A nanobody against bacterial glutaredoxin

The surface this nanobody covers on bacterial glutaredoxin is a short strand, the loop leading into it and part of the preceding helix, with the target's N-terminus close by. The structures and outcomes here are all a computer model's reading of the interface, and none was measured at the bench.

Target sequence: MAKVEIYTKAYCPYCMRAVMLLRQKQVAYNEYRIDQQPELRPQMLERANGGSTVPQIFINDQHIGGCDEMMALEARGELDPLLA

Starting nanobody: QVQLVESGGGLVQPGGSLRLSCVASGFTDSPSRRASMGWFRQAPGKEREGLSRINLYNPSFTSYSDSVKGRFTISRDNAKNTVYLQMNSLKPEDTAVYYCARSDFDYAPPSLERYWGQGTQVTVSS

Predicted starting complex, target first:
Amino acid sequence: MAKVEIYTKAYCPYCMRAVMLLRQKQVAYNEYRIDQQPELRPQMLERANGGSTVPQIFINDQHIGGCDEMMALEARGELDPLLA
Amino acid sequence: QVQLVESGGGLVQPGGSLRLSCVASGFTDSPSRRASMGWFRQAPGKEREGLSRINLYNPSFTSYSDSVKGRFTISRDNAKNTVYLQMNSLKPEDTAVYYCARSDFDYAPPSLERYWGQGTQVTVSS
């Protein structure tokens, strides 16, 4: 089972959309709220190679990108193999 | 050895309130481990539904399903190893067996919850 991590903040529609897809896939995940713990933003920036927006999604330590990138993987049928 | 025990269920009138408790015992906790506890319910003939979740090591991180948001409040007492669900403005459709659960993640679906309590019945009826 894949390790899934997502960086989010409050009042973030793209974050909500990404979380909804993860829940639809019935995967467990850890959520890092960058608005609640200041150290999480620099952590996200380093792991996302400078990606500064939320959400940022990691599957088995692989940087997937944000909401649009994950939705694109889903549309191509490539997300499920990564989540297995 | 590990155990989750729910209490506080019962019969209540519509518009009333109940407070459920879930006492956890036998768990070995670590400051670096991700873990959460949550409340679920199951009405007859329906799938078990997730209601609310609280992170054990970051307790300001809570979540609610749309069906209970604004009416139910999850909280935690670390000193007593207890998680609570305050249920206000109860409706007949809240009638169900209520379960607490624990996982090693901030979120997990029911199929991936590691530990379950035995449940406590809540009945909302005039």
């Amino acid at each position: 089972m894949a390790k899934v991590e997502i960086y989010t903040k409050a009042y973030c529609p793209y974050c909500m959309r990404a979380v909804m897809l993860l829940r639809q896939k019935q995967v467990a995940y850890n959520e890092y709220r960058i608005d609640q713990q200041p150290e999480l933003r620099p952590q996200m920036l380093e792991r996302a190679n400078g990606g500064s927006t939320v959400p940022q999604i990691f599957i088995n330590d692989q940087h997937i990108g944000g909401c649009d990138e994950m939705m694109a993987l889903e549309a191509r049928g490539e997300l499920d193999p990564l989540l297995a | 050895q590990v155990q989750l025990v729910e209490s506080g269920g019962g019969l209540v009138q519509p518009g009333g309130s109940l407070r459920l408790s879930c006492v956890a015992s036998g768990f070995t906790d670590s400051p670096s481990r991700r873990a959460s506890m949550g409340w679920f319910r199951q009405a007859p003939g329906k799938e078990r539904e997730g209601l609310s979740r609280i992170n054990l090591y970051n307790p300001s991180f809570t979540s609610y399903s749309d069906s209970v948001k604004g009416r139910f409040t999850i909280s935690r007492d670390n000193a007593k190893n207890t998680v609570y669900l305050q249920m206000n403005s109860l409706k007949p459709e809240d009638t169900a067996v209520y379960y607490c659960a624990r996982s090693d993640f901030d979120y997990a679906p029911p199929s991936l919850e590691r530990y379950w309590g035995q449940g406590t019945q809540v009945t909302v009826s005039s």

Numbering runs sequentially along each chain, without an antibody scheme. On the target, R23 lies in the helix, Q26 to Y29 in the loop and N30 to R33 in the strand. The binder's CDR3 supplies most of the starting contacts. From CDR1, R34 rests against target N30 and Y32 and hydrogen bonds to the E31 backbone, while F61 in CDR2 leans on target R33.

The first step, Y107F in CDR3, is predicted to make a looser binder than the starting design. Binder Y107 lies against target R23 and Y29 and pairs its backbone with that of Y29. With phenylalanine, the model cannot place the binder reliably. Only the hydroxyl is removed, so it seems to matter, although the contacts show no hydrogen bond that would explain why.

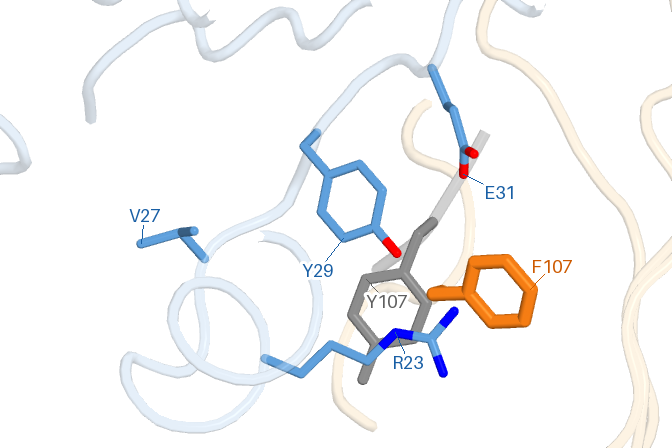
Y107F laid onto the earlier pose, with the old side chain gray, the new one orange and target R23, V27, Y29 and E31 blue. Only one of the repeated predictions is pictured each time, with dashes for its possible hydrogen bonds; the text follows the consensus of the predictions, so the two can differ.

The F105M variant is expected to bind less avidly than the start, which remains the best design so far. This CDR3 phenylalanine sits against target M1 and A28, and the variant has no dependable pose. Methionine is also hydrophobic, so I suspect the patch prefers a rigid ring to a flexible chain.

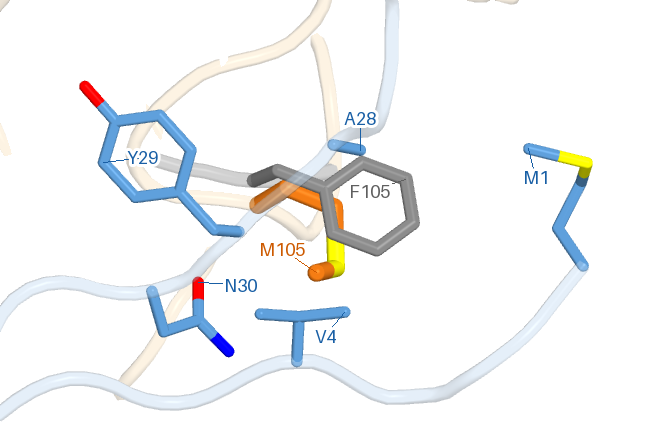
F105M beside target M1, V4, A28, Y29 and N30.

I'd call Y107I a loser for predicted binding. Isoleucine removes the ring that lies against target R23 and Y29, and the binder's placement becomes uncertain. Neither an aromatic nor a branched hydrophobic substitute keeps up, which suggests a need for the whole tyrosine side chain.

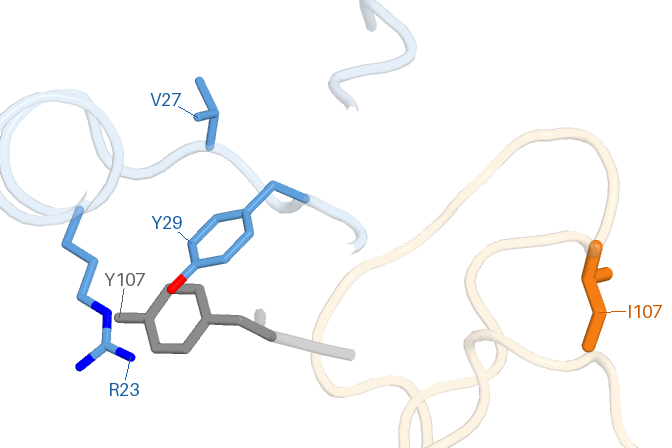
Y107I on the earlier pose, with target R23, V27 and Y29.

Basically, D106Y pushes computed binding downward. D106 in CDR3 hydrogen bonds through its backbone to target N30 and the Y29 backbone, nestles against N30, and bonds to the E31 backbone too. A small carboxylate is well suited to accepting a bond from a backbone amide. Tyrosine probably cannot fit that arrangement, though there is no trustworthy pose to check.

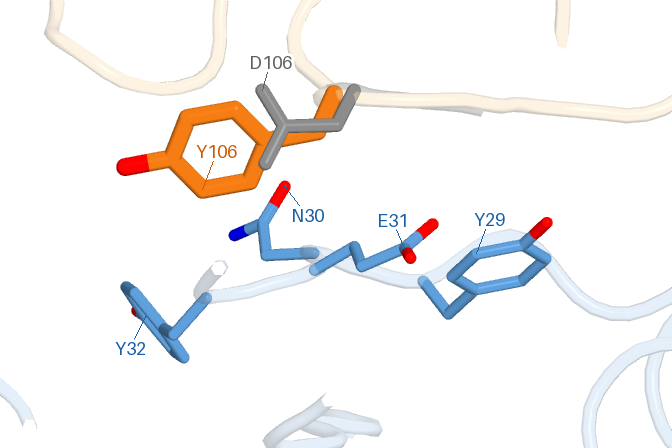
D106Y overlaid on the earlier pose near target Y29, N30, E31 and Y32.

In silico, the A108Y variant's affinity declines relative to the best design so far. This CDR3 alanine only grazes target A28, so a larger residue might seem to offer more contact. The model instead loses confidence in the complex, perhaps because the loop cannot accommodate a ring here.

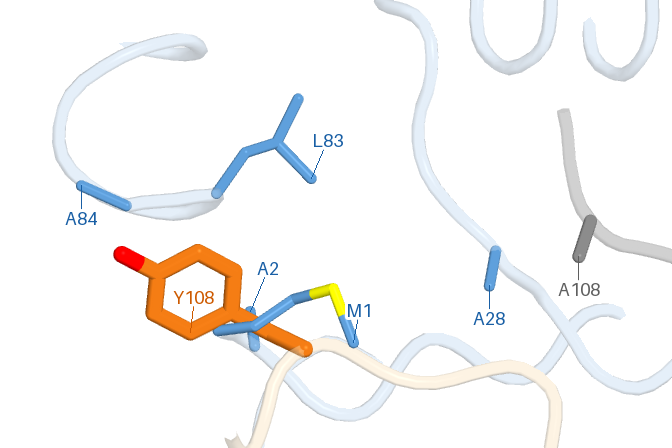
A108Y on the earlier pose, with target M1, A2, A28, L83 and A84.

A108R likely makes the modelled binder looser than the best design so far. The light touch on target A28 gives way to an unsettled pose. Arginine and tyrosine differ in chemistry but both dwarf alanine, so size is the simplest explanation.

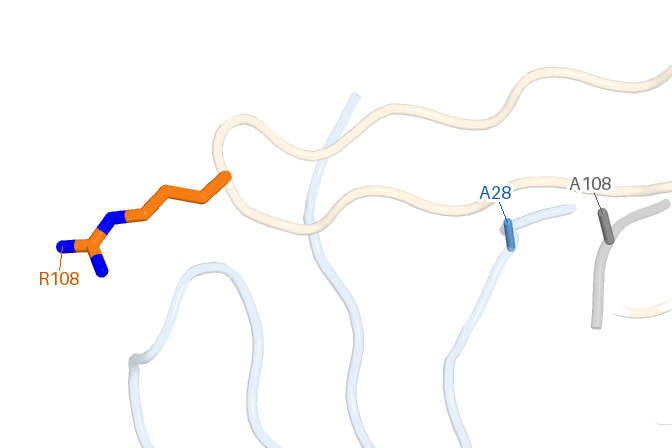
A108R laid onto the earlier pose beside target A28.

The E113Y variant is predicted to bind more avidly than the best design so far, and the change is carried forward. Neither residue at this CDR3 position keeps a steady contact with the target. Elsewhere, binder R53 comes close to target R23, a pairing of positive charges that should not help. The contacts leave the gain unexplained, though an effect on loop shape is possible.

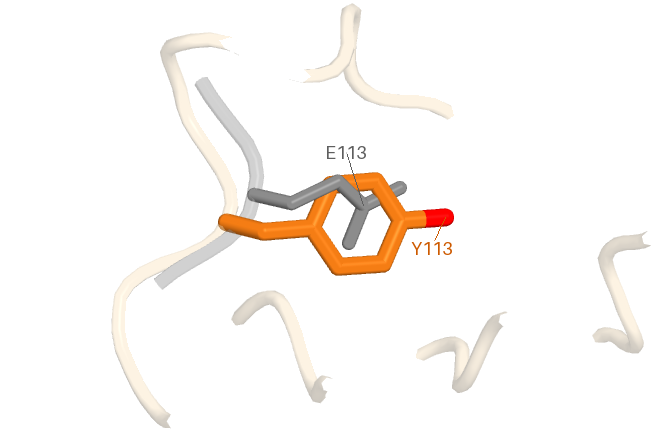
E113Y, with no target residue near enough to draw.

With Y113 in place, I'd call F105T a heavy loser for predicted binding. In this background binder F105 rests on target A28, and threonine leaves no convincing pose. It is smaller and more polar, and together with methionine it points to a need for the broad hydrophobic ring.

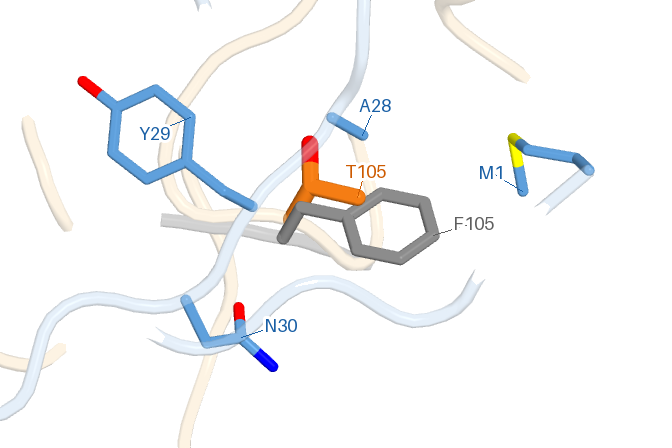
F105T on the earlier pose, with target M1, A28, Y29 and N30.

L112P pushes modelled binding sharply downward. The CDR3 leucine makes a hydrophobic contact with target M1, whereas the proline variant cannot be positioned with confidence. Proline shortens the side chain's reach and constrains the backbone, and either effect could be responsible.

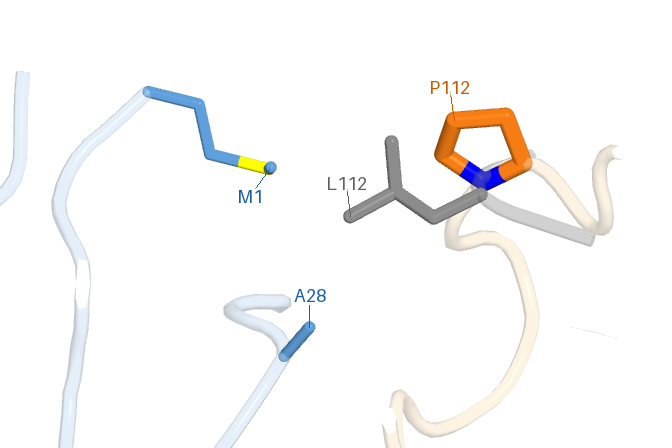
L112P overlaid on the earlier pose near target M1 and A28.

The D106R variant's computed affinity falls far below that of the best design so far. The aspartate's hydrogen bonds along target Y29, N30 and E31 have no reliable counterpart in the variant. A positive charge might look attractive near target E31, but the existing bond is to that residue's backbone, and a long donor is probably a poor substitute for a short acceptor.

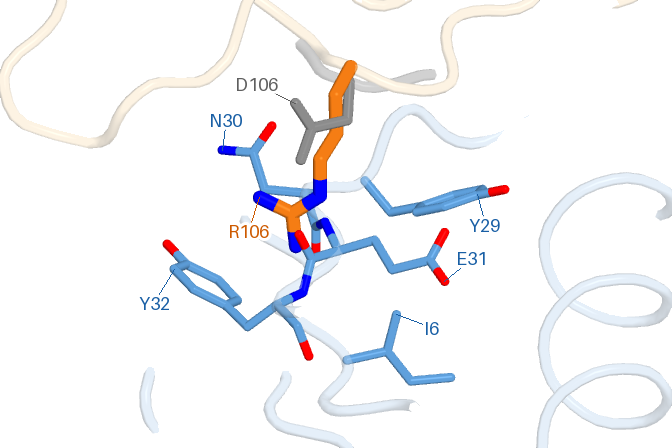
D106R on the earlier pose, with target I6, Y29, N30, E31 and Y32.

P109Y is expected to make a much looser binder than the best design so far. This CDR3 proline fits against Q26 and A28 in the target's loop, and with tyrosine the docking is uncertain. I infer that the compact ring both suits the surface and holds CDR3 in shape.

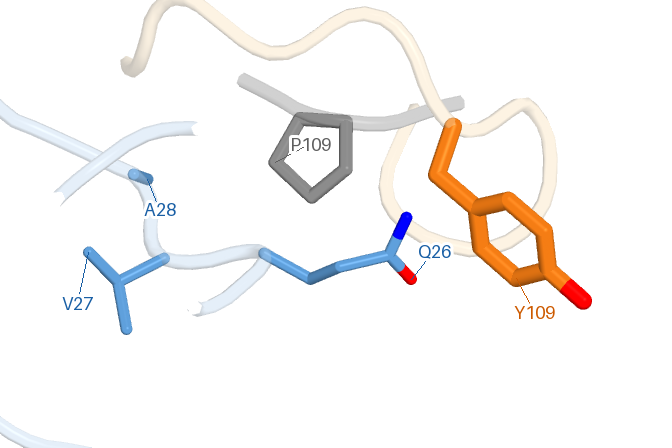
P109Y laid onto the earlier pose beside target Q26, V27 and A28.

The Y107F variant, now made with Y113 present, is predicted to bind far less avidly than the best design so far. The tyrosine still lies against target R23 and Y29, and phenylalanine again gives no secure placement. The preference for the hydroxyl therefore holds in both backgrounds.

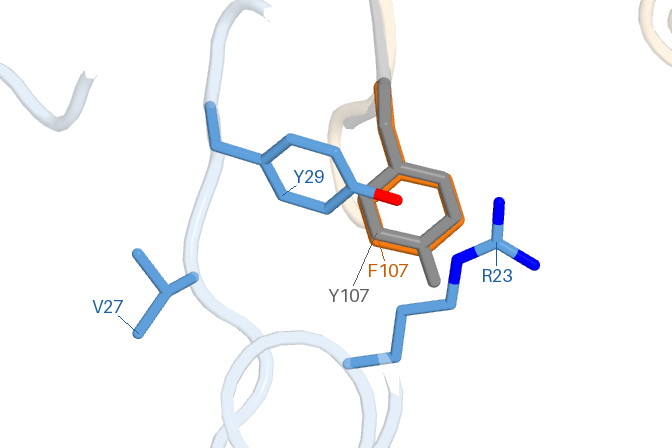
Y107F with target R23, V27 and Y29.

I'd call D106H a big loser for computed binding. Histidine can form hydrogen bonds, yet it yields no credible pose to replace the aspartate's network along target Y29 to E31. Like tyrosine and arginine, it is larger than aspartate and lacks the negative charge, so these steps cannot separate size from charge.

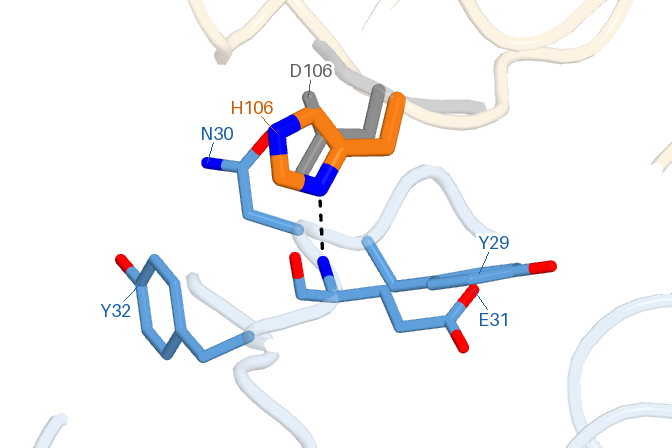
D106H beside target Y29, N30, E31 and Y32.

Basically, A108W pushes predicted binding a long way down. Alanine just brushes target A28, and tryptophan leaves the complex poorly defined. This agrees with tyrosine and arginine, and suggests that a position making little contact may still need to stay small.

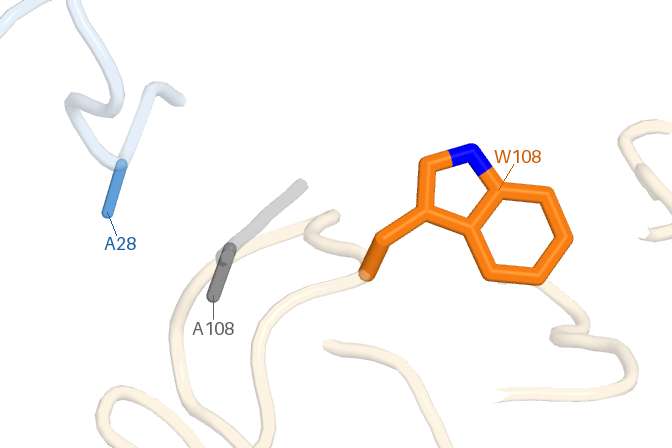
A108W on the earlier pose, next to target A28.

In silico, the F61D variant's affinity improves greatly over the best design so far, and D61 is kept alongside Y113. Going into this step, the CDR2 phenylalanine has lost its starting contact with target R33 and only skims target E31. Aspartate forms a salt bridge with target R23. It also sits near the negative charge of target E31, but the bridge apparently outweighs that cost, and it may ease the repulsion between binder R53 and target R23.

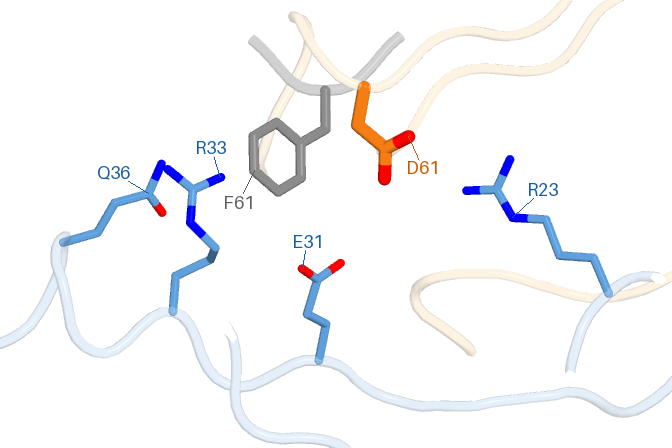
F61D with target R23, E31, R33 and Q36.

Y57N is predicted to make a much tighter binder than the best design so far, and it is kept too. Neither tyrosine nor asparagine at this CDR2 position touches the target consistently, so direct contacts do not account for the result. Asparagine is comfortable in turns and might help the loop settle, but that is conjecture.

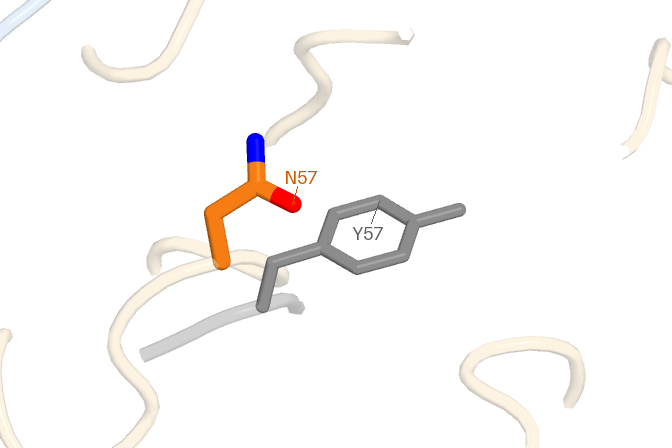
Y57N, with no target residue close enough to show.

The best design overall combines E113Y, F61D and Y57N. It is predicted to bind far better than the start, and its interface is modelled with confidence.

Final nanobody: QVQLVESGGGLVQPGGSLRLSCVASGFTDSPSRRASMGWFRQAPGKEREGLSRINLNNPSDTSYSDSVKGRFTISRDNAKNTVYLQMNSLKPEDTAVYYCARSDFDYAPPSLYRYWGQGTQVTVSS

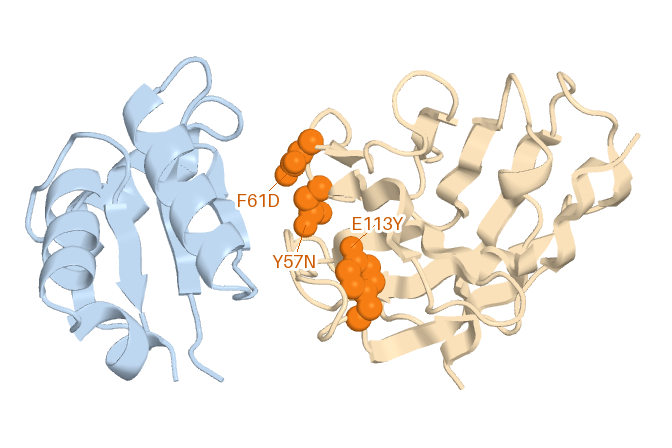
The final complex, with the target pale blue, the binder pale orange and the side chains that differ from the start as orange spheres.

For this target, the predictions favor a CDR3 that pairs backbone to backbone with target Y29 and fits closely around it. On the binder, that means a hydrophobic ring at 105 against target A28, a short aspartate at 106 along the strand, and tyrosine with its hydroxyl at 107 against target R23 and Y29. It also means a small alanine at 108, proline at 109 against target Q26 to A28, and leucine at 112 on target M1. Binder R34 on the strand and N58, which hydrogen bonds to target Q36 in the final model, add support, though neither is tested by a change.

The predicted gains lie outside that core. They favor an acidic residue at binder position 61 to meet target R23, together with asparagine at 57 and tyrosine at 113, which seem to act indirectly. The predictions argue against bulk at binder positions 106, 108 and 109, giving up the ring at 105, losing the hydroxyl at 107 and placing proline at 112.